Interviewer: The target is a biotin/lipoyl-containing protein from Sulfolobaceae, possibly a single domain of it: MQVELKVPEDIWPRRRDWGGEVVSVYVKEGNEVNVGDLIAEVEIEKAILKILSQYKGRVVKVLVSEGDKITPGSVIAIIEV

The starting binder is an antibody Fv: VH: QVQLVQSGAEVKKPGSSVKVSCKASGGTFSRSTVSWVRQAPGQGLEWMGWISVVNGNPNYAQKFQGRVIITADESSNTAYMELNSLKSEDTAVYYCAKTGEEEDENGRPYTTSALGIWGQGTMVTVSS VL: DIVLTQTPLSLPVSLGDQASISCRSSQSLLDSDSDIRLHWYLQKPGQSPKLLIYKVSNRASGVPDRFSGSGSGTDFTLKISRVEAEDLGVYFCSQKRFGSPITFGAGTKLELK

Predicted starting complex, target first:
């Protein structure tokens, strides 16, 4: 079963240009991940947000690169659970 | 080892367009961005823009906004740069370059954020 | 755009000399993650640029330990402890601060006296 690993919506600021920029991606296709593993870091308003895996599984596809613009709900990776 | 192989040299007239290709060999672009950098004869390096190959979203230097189109085809592992409305001052070598990555001791990737792998360059000559 | 000013623009040396190249940024390169994305490249005659140093002081794979980088804020230095013939060419500093376009210094030509 494949699931989308997304940028959490509940930690995103409001009332501004709320886009983020991907700083680093810490997984590649084929990697195994556990719940809580660091997947990516995103810069928002001069602060770094760490994106952690919500799933245990294997990374099937990575959908972002360093420098990409992202928003709340953006898909970072596809995980096979 | 990933290598970047660019299309061959081109001679163009003012007002025309050029499209340069950049194919990854011995690997993929994967999570990296691809930048395009040019160098006029005897001059320094000038960044034109980049693209995320996986999502196809380009970012352009302001100087080239409106004249440059950067695209990527993930299935063919190839990035492209098209420069329109060519002028004689666009005569340069055009490079593609991929963001470099290192791995920690556990095989986890991290970005150097630097241009770690460069193509061989494509000479574009614009003359009347 | 962030301007990088390299000095000197030409650096004549003898083989075995120590060489030092400066890069000054028009604004701080300190990013929000406390990292500094200032990089050094060497372009040998007739070749593509090659990454030497990333993030101020980290040598890229295969780069000899005679190359070192240092600096902070706006002032950065590349040093070569003993210049060899293969080190001749043009050195560029470059930056990739978050949210900014990539820029390069004008280059420093390392050449024999």
């Amino acid at each position: 079963m494949q699931v989308e690993l997304k940028v959490p919506e509940d930690i995103w600021p409001r009332r501004r240009d709320w886009g983020g920029e991907v700083v680093s991606v810490y997984v590649k296709e084929g990697n195994e991940v556990n719940v809580g593993d660091l997947i990516a870091e995103v810069e928002i308003e001069k602060a770094i947000l760490k994106i952690l895996s919500q799933y245990k599984g294997r990374v099937v596809k990575v959908l972002v690169s360093e420098g990409d613009k992202i928003t709340p709900g953006s898909v970072i990776a596809i995980i096979e659970v | 080892q990933v290598q970047l192989v660019q299309s061959g040299a081109e001679v163009k007239k003012p007002g025309s367009s050029v499209k340069v290709s950049c194919k990854a060999s011995g690997g993929t672009f994967s999570r990296s961005t691809v930048s395009w950098v040019r160098q006029a004869p005897g001059q320094g390096l000038e960044w034109m823009g980049w693209i995320s190959v996986v999502n196809g979203n380009p970012n352009y230097a302001q100087k080239f906004q409106g004249r440059v189109i950067i695209t990527a085809d993930e299935s063919s592992n190839t990035a492209y740069m098209e420069l329109n409305s060519l002028k004689s001052e666009d005569t340069a070598v055009y490079y593609c370059a991929k963001t470099g990555e290192e791995e920690d001791e556990n095989g986890r990737p991290y970005t150097t954020s630097a241009l770690g792998i460069w193509g061989q360059g494509t000479m574009v000559t614009v003359s009347s | 755009d962030i301007v990088l000013t390299q000095t000197p623009l030409s650096l004549p040396v003898s083989l075995g000399d120590q060489a030092s190249i400066s890069c000054r940024s028009s604004q701080s390169l300190l990013d929000s993650d406390s990292d500094i994305r200032l990089h050094w490249y060497l372009q040998k005659p007739g070749q593509s640029p090659k990454l030497l140093i990333y993030k101020v002081s980290n040598r890229a794979s295969g780069v000899p330990d005679r190359f070192s980088g240092s600096g902070s804020g706006t002032d950065f230095t590349l040093k070569i402890s003993r210049v060899e013939a293969e080190d001749l060419g043009v050195y560029f500093c470059s930056q990739k601060r978050f949210g900014s376009p990539i820029t390069f210094g004008a280059g420093t030509k390392l050449e024999l006296k």

Where does it sit?

Designer: On a largely polar surface of strands and loops. Numbering runs sequentially along each chain; binder residues carry VH or VL, and unlabelled residues are the target's. CDR-H1 and CDR-H2 meet the stretch from Val62 to Asp68, CDR-H3 reaches Tyr26, Lys28 and Asp37, and VL covers Val23, Glu43 and Ile48. All structures and binding effects here are computed estimates, untested by experiment.

Interviewer: Each trial is compared with the best design so far, the reference. What does VH Ser113Pro do?

Designer: It is predicted to impair binding. This CDR-H3 serine only grazes Glu66, and with proline there is no reliable pose. Proline may restrict the loop's backbone unfavorably.

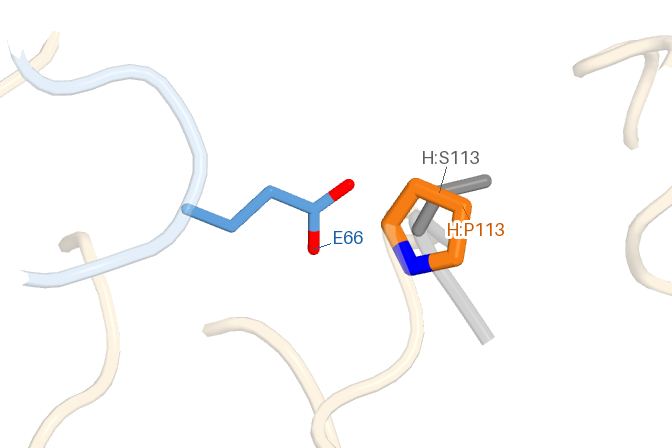
VH Ser113Pro near Glu66, with the old side chain gray, the new one orange and target residues blue. Here and below, any dashes link polar atoms that lie close in one sampled model; the text counts only contacts that most of the models share.

Interviewer: And VH Pro109Val, in the same loop?

Designer: The modelled interaction is essentially unchanged. Proline rests against Tyr26 and Val27, whereas valine just brushes Val25 and Tyr26. A new salt bridge from VL Lys96 to Glu21 may offset the lost packing. Proline stays.

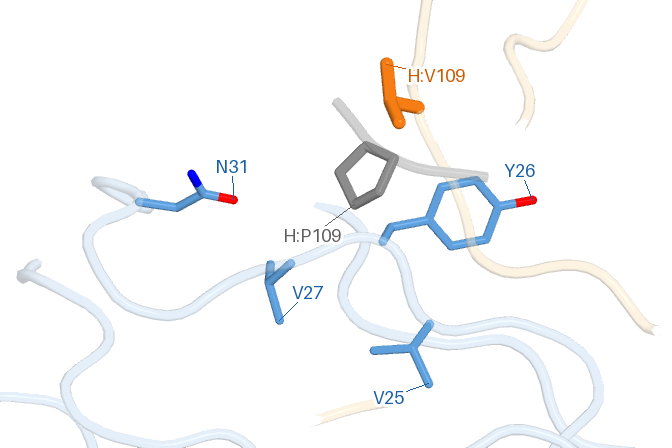
VH Pro109Val with Val25, Tyr26 and Val27.

Interviewer: What about VH Thr33Arg, in CDR-H1?

Designer: The modelled interaction gets weaker. Threonine lightly touches Ser65 and Glu66, and arginine leaves the placement uncertain. Its charge might seem to suit Glu66, but the long side chain probably lacks room.

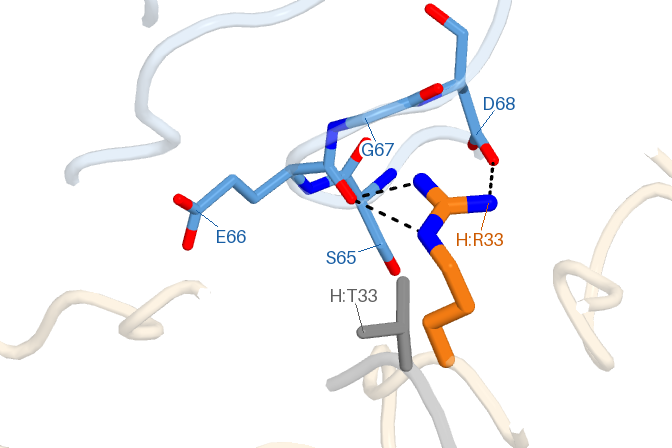
VH Thr33Arg with Ser65, Glu66, Gly67 and Asp68.

Interviewer: How does VH Asn55Ser+Tyr110His+Thr111Gln fare?

Designer: It is predicted to improve binding and becomes the reference. VH Ser55 preserves asparagine's hydrogen bond to Asp68. VH His110 lies against Tyr26, where tyrosine had no stable contact, while VH Gln111 gives up threonine's hydrogen bond to Glu66. Elsewhere, VH Thr33 gains a bond to the Glu66 backbone and VH Arg31 loses its backbone bond to Ser65. No single substitution can take the credit.

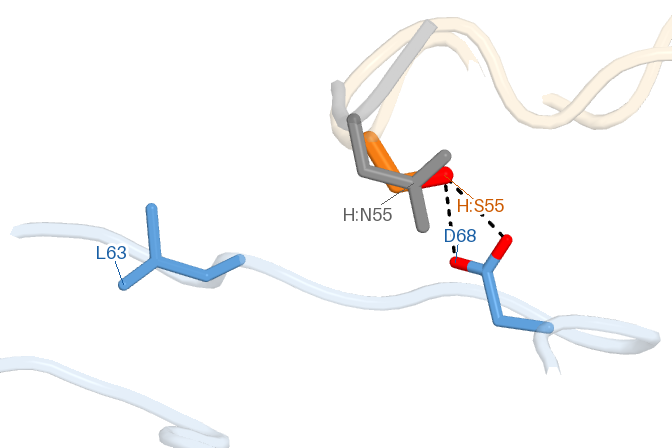
VH Asn55Ser with Leu63 and Asp68.

Interviewer: Next is VH Arg31Ser+Ser55Leu+His110Asp.

Designer: The modelled interaction gets much weaker, with no dependable pose. The replaced residues contacted Lys28, Asp68 and Tyr26, respectively. Leucine's side chain cannot hydrogen-bond to Asp68, and aspartate has no ring to lay against Tyr26, but their effects cannot be separated.

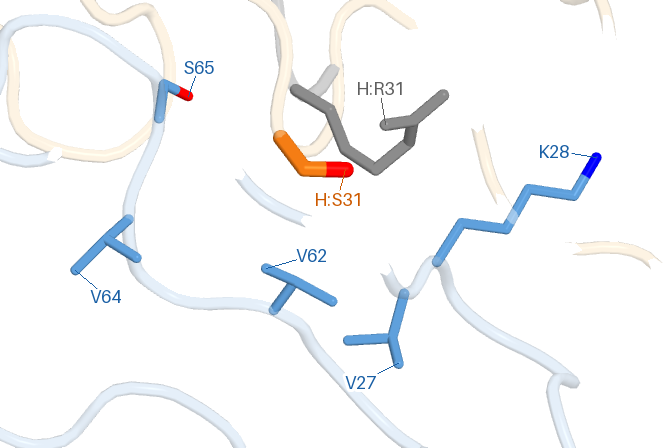
VH Arg31Ser with Lys28, Val62 and Ser65.

Interviewer: And VH Arg31Gln+Thr33Tyr+Ser52Thr?

Designer: This combination is predicted to impair binding. In the reference, VH Arg31 leans on Lys28, VH Thr33 bonds to the Glu66 backbone, and VH Ser52 bonds to Ser65 and Asp68. The variant has no trustworthy pose. Added bulk at the latter two positions is a plausible cause, though unproven.

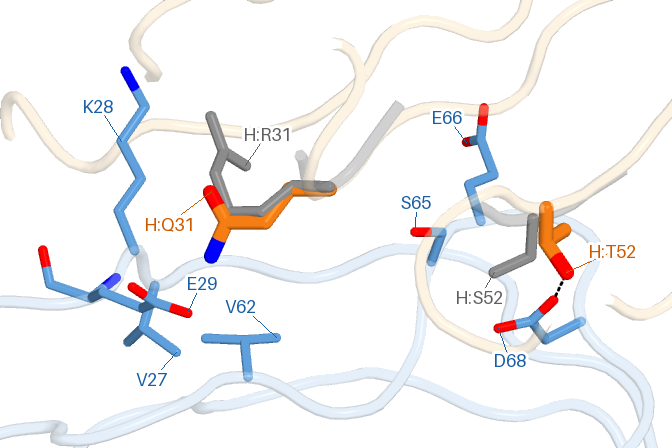
VH Arg31Gln+Ser52Thr with Lys28, Ser65, Glu66 and Asp68.

Interviewer: What happens when VH Arg31Glu reverses the charge?

Designer: Predicted binding stays about the same. Glutamate keeps the packing on Lys28 and adds a salt bridge to it, along with Val62 contact and a backbone bond to Ser65. VH Gln111 gains a bond to the Val25 backbone, but VH Thr33 loses its bond to Glu66. A new charge pair need not bring a net gain, and arginine remains.

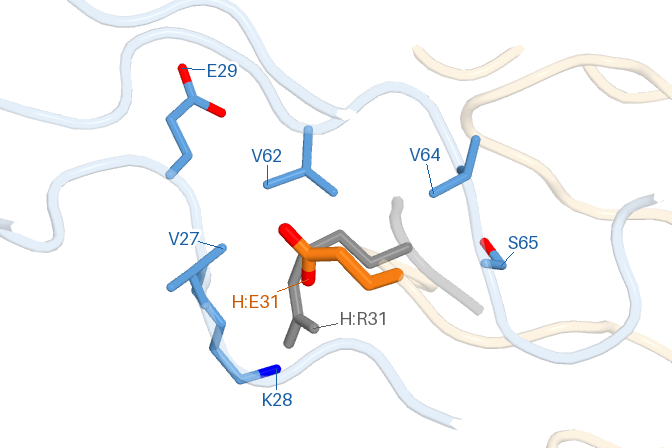
VH Arg31Glu with Lys28, Val62 and Ser65.

Interviewer: What about VH Ser113Thr?

Designer: It makes no appreciable difference to predicted binding and is not retained. Serine's faint contact with Glu66 disappears. Since threonine is tolerated, the earlier proline result more likely reflects backbone constraints than that contact.

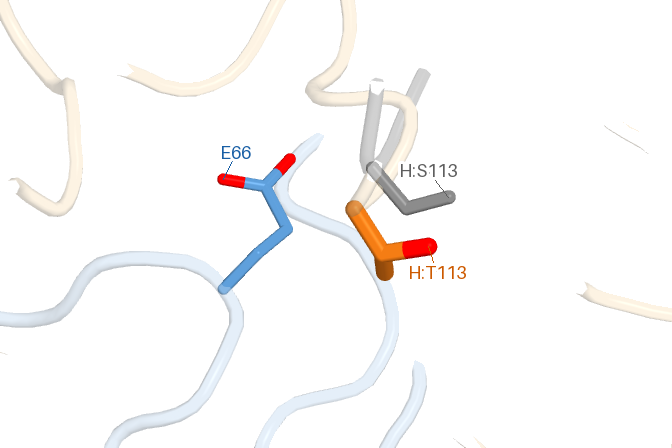
VH Ser113Thr near Glu66.

Interviewer: And VH Val53Pro, in CDR-H2?

Designer: The modelled interaction gets stronger, making this the new reference. Neither residue steadily touches the target, so the effect is presumably indirect, perhaps through loop shape. VH Arg31 regains its backbone bond to Ser65, VH Glu103 forms a salt bridge with Lys28, and the VH Gly107 backbone bonds to Asn31. VH Thr33 loses its bond to the Glu66 backbone.

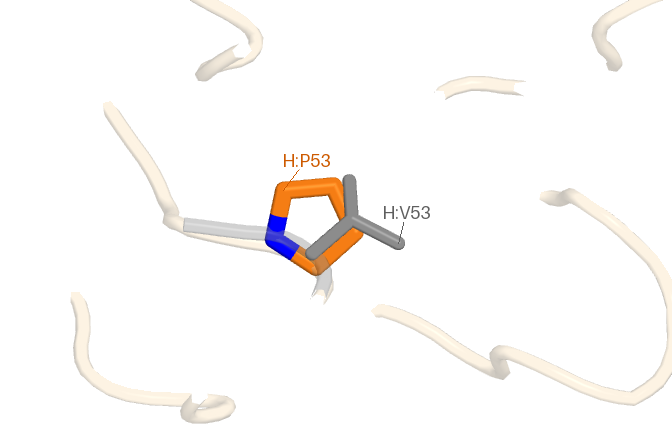
VH Val53Pro, with no target residue close enough to draw.

Interviewer: How does VH Arg31Asn compare?

Designer: It is predicted to impair binding. Asparagine keeps the backbone bond to Ser65 and adds a bond to the Val27 backbone, but loses arginine's packing on Lys28 and Val62. The links from VH Glu103 to Lys28 and VH Gly107 to Asn31 also go, although salt bridges form elsewhere. Glutamate preserved that packing, so reach may matter more than charge here.

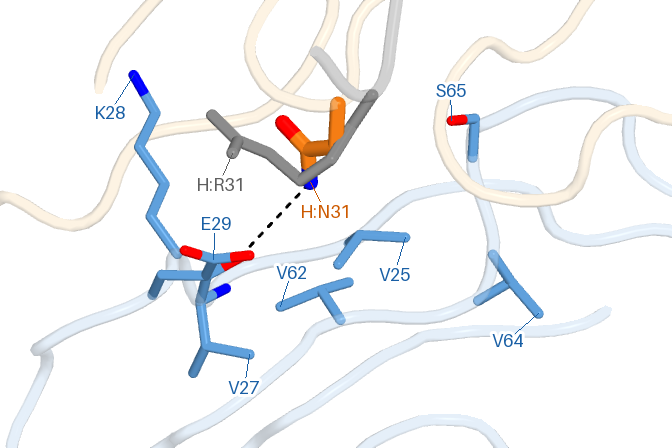
VH Arg31Asn with Val27, Lys28, Val62 and Ser65.

Interviewer: What does VH Ser52Arg do?

Designer: It is predicted to impair binding severely. Serine's hydroxyl bonds to Ser65 and Asp68, while arginine yields no credible pose. Despite the acidic neighbors, the space seems too tight for it.

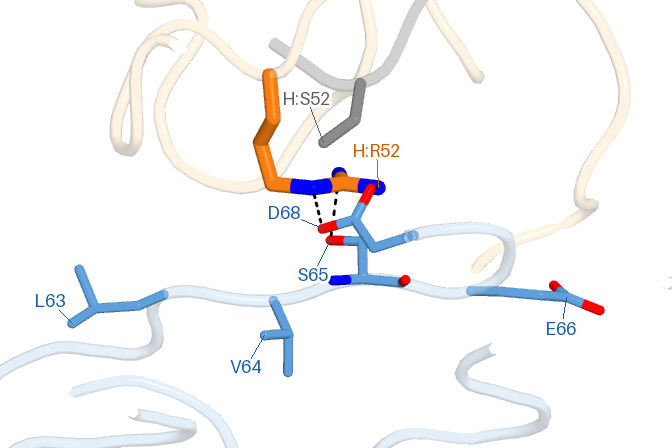
VH Ser52Arg with Ser65, Glu66 and Asp68.

Interviewer: And VH Asn106Phe, in CDR-H3?

Designer: The modelled interaction gets far weaker. Neither side chain has a lasting target contact, so direct contacts do not explain it. VH Glu103 loses Lys28, VH Gly107 loses Asn31 and VH Arg31 loses Val62, while VL Lys96 pairs with Glu21. Asparagine may support a loop shape that phenylalanine disturbs.

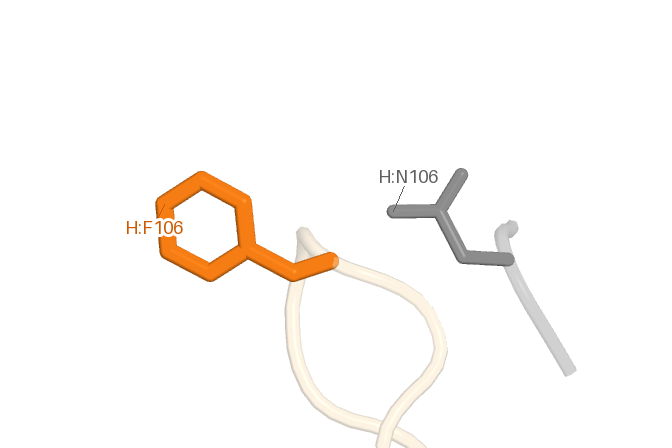
VH Asn106Phe, with the old binder laid onto the new pose and no target residue close enough to draw.

Interviewer: What about VH Ser55Gly+Gly107Tyr+Pro109Val?

Designer: Together they are predicted to impair binding, and the pose shifts. VH Gly55 loses the bond to Asp68, VH Tyr107 loses the backbone bond to Asn31, and VH Val109 trades packing on Tyr26, Val27 and Lys28 for a glancing touch on Glu66. Valine alone was neutral in an earlier reference, which casts suspicion on the other two without settling it.

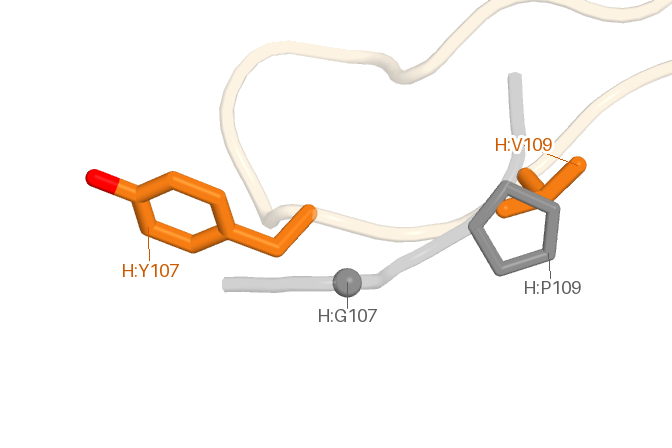
VH Gly107Tyr+Pro109Val, with the old binder laid onto the new pose and no target residue close enough to draw.

Interviewer: And VH Val54His, in CDR-H2?

Designer: It is predicted to improve binding greatly and becomes the reference. Valine contacts Leu63 and Val64; histidine lies against Val64, Ser65 and Asp68 and hydrogen-bonds to Asp68. Its ring offers both a packing surface and a hydrogen-bond donor, which probably suits this partly acidic patch. VH Arg31 also gains bonds to the Val64 and Glu66 backbones, while it and VH Ser52 lose their bonds to Ser65.

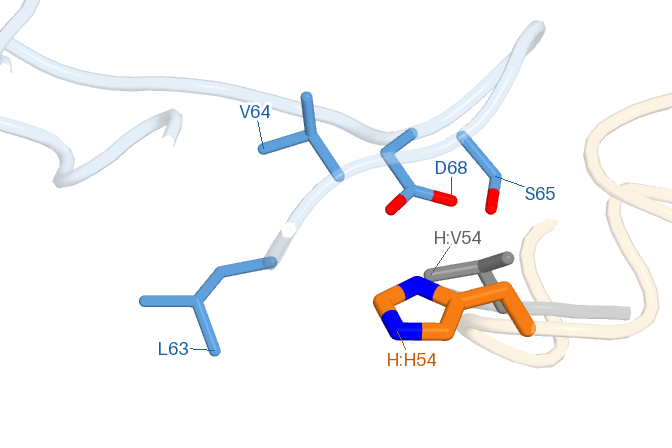
VH Val54His with Leu63, Val64, Ser65 and Asp68, the old binder laid onto the new pose.

Interviewer: What does VH Ser52Thr do by itself?

Designer: The modelled interaction weakens sharply. Serine now bonds to Asp68 and the Glu66 backbone and sits against Gly67. Threonine keeps the Asp68 bond but packs on Ser65 instead, the pose moves, and VH Arg31 loses its backbone bonds to Val62 and Glu66. Even one extra methyl group appears to be too much.

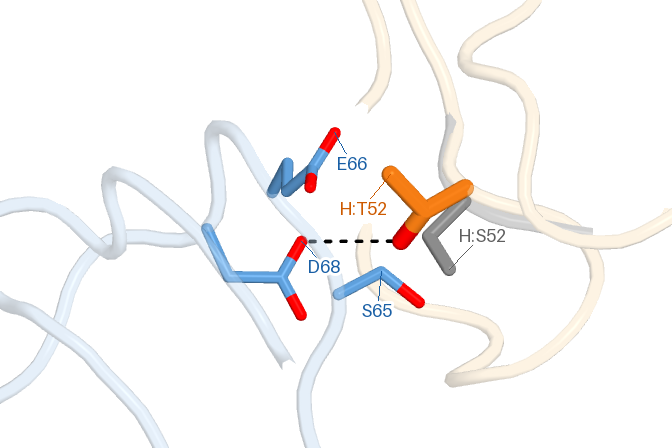
VH Ser52Thr with Ser65, Glu66 and Asp68, the old binder laid onto the new pose.

Interviewer: And VH Ser52Val with VL Asp33Asn+Phe98Lys?

Designer: A large loss of binding is predicted, and no reliable pose emerges. Valine removes the hydroxyl at VH position 52, and lysine replaces a CDR-L3 ring that covers Val23, Glu43 and Ile48. VL Asp33 touches Ile48 near the like-charged Glu41, so asparagine could ease repulsion, but any benefit is hidden in this combination.

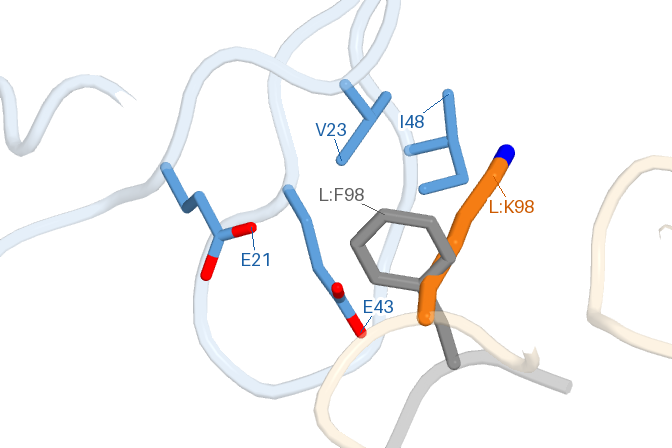
VL Phe98Lys with Glu21, Val23, Glu43 and Ile48.

Interviewer: What about VH Thr33Gln?

Designer: The modelled interaction gets much weaker. Threonine fits against Glu66 and bonds to it through both backbone and side chain. Glutamine keeps only a bond to the Glu66 backbone, the pose shifts, and VH Arg31 loses its hold on Val62, Val64 and Ser65. As with arginine, a longer side chain seems to fit poorly.

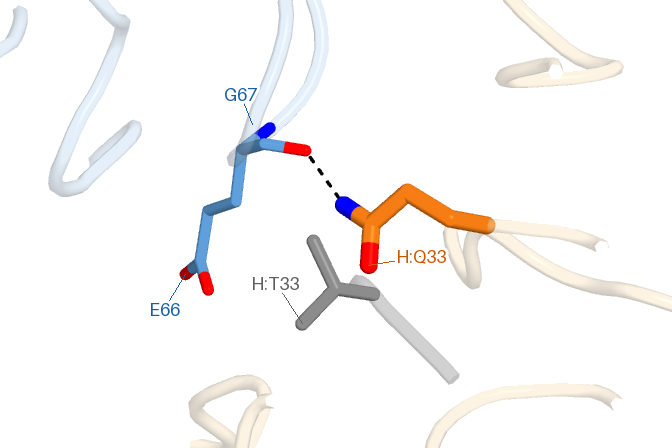
VH Thr33Gln with Glu66 and Gly67.

Interviewer: Which design is best overall?

Designer: The one carrying VH Val53Pro+Val54His+Asn55Ser+Tyr110His+Thr111Gln. It has a confidently modelled interface and is predicted to bind far more strongly than the start: VH: QVQLVQSGAEVKKPGSSVKVSCKASGGTFSRSTVSWVRQAPGQGLEWMGWISPHSGNPNYAQKFQGRVIITADESSNTAYMELNSLKSEDTAVYYCAKTGEEEDENGRPHQTSALGIWGQGTMVTVSS VL: DIVLTQTPLSLPVSLGDQASISCRSSQSLLDSDSDIRLHWYLQKPGQSPKLLIYKVSNRASGVPDRFSGSGSGTDFTLKISRVEAEDLGVYFCSQKRFGSPITFGAGTKLELK

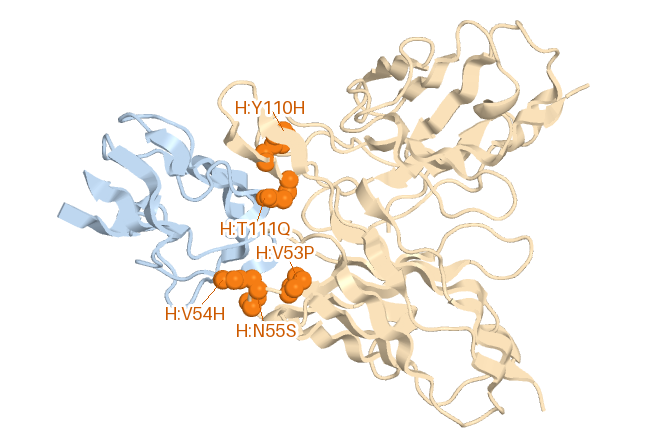
The final complex, with the target pale blue, the binder pale orange and side chains that differ from the start as orange spheres.

Interviewer: So what does this target want from a binder?

Designer: The predictions favor a close, hydrogen-bonded fit along Val64 to Asp68. That means small hydroxyl-bearing residues, VH Thr33 at Glu66 and VH Ser52 at Asp68, with VH His54 and VH Ser55 also bonding to Asp68. VH Pro53 seems to help indirectly, and VH position 31 appears to need enough reach to pack on Val62.

Around that core, the favored model pairs VH Glu103 with Lys28 and VH Arg108 with Asp37, sets VH Pro109 and VH His110 against Tyr26, and covers Val23 and Ile48 with VL Phe98, though their individual contributions are less certain.

The predictions argue against extra bulk at VH positions 33 and 52, even with a complementary charge, and against VH Pro113 or VH Phe106 in CDR-H3, where residues making little or no target contact can still matter.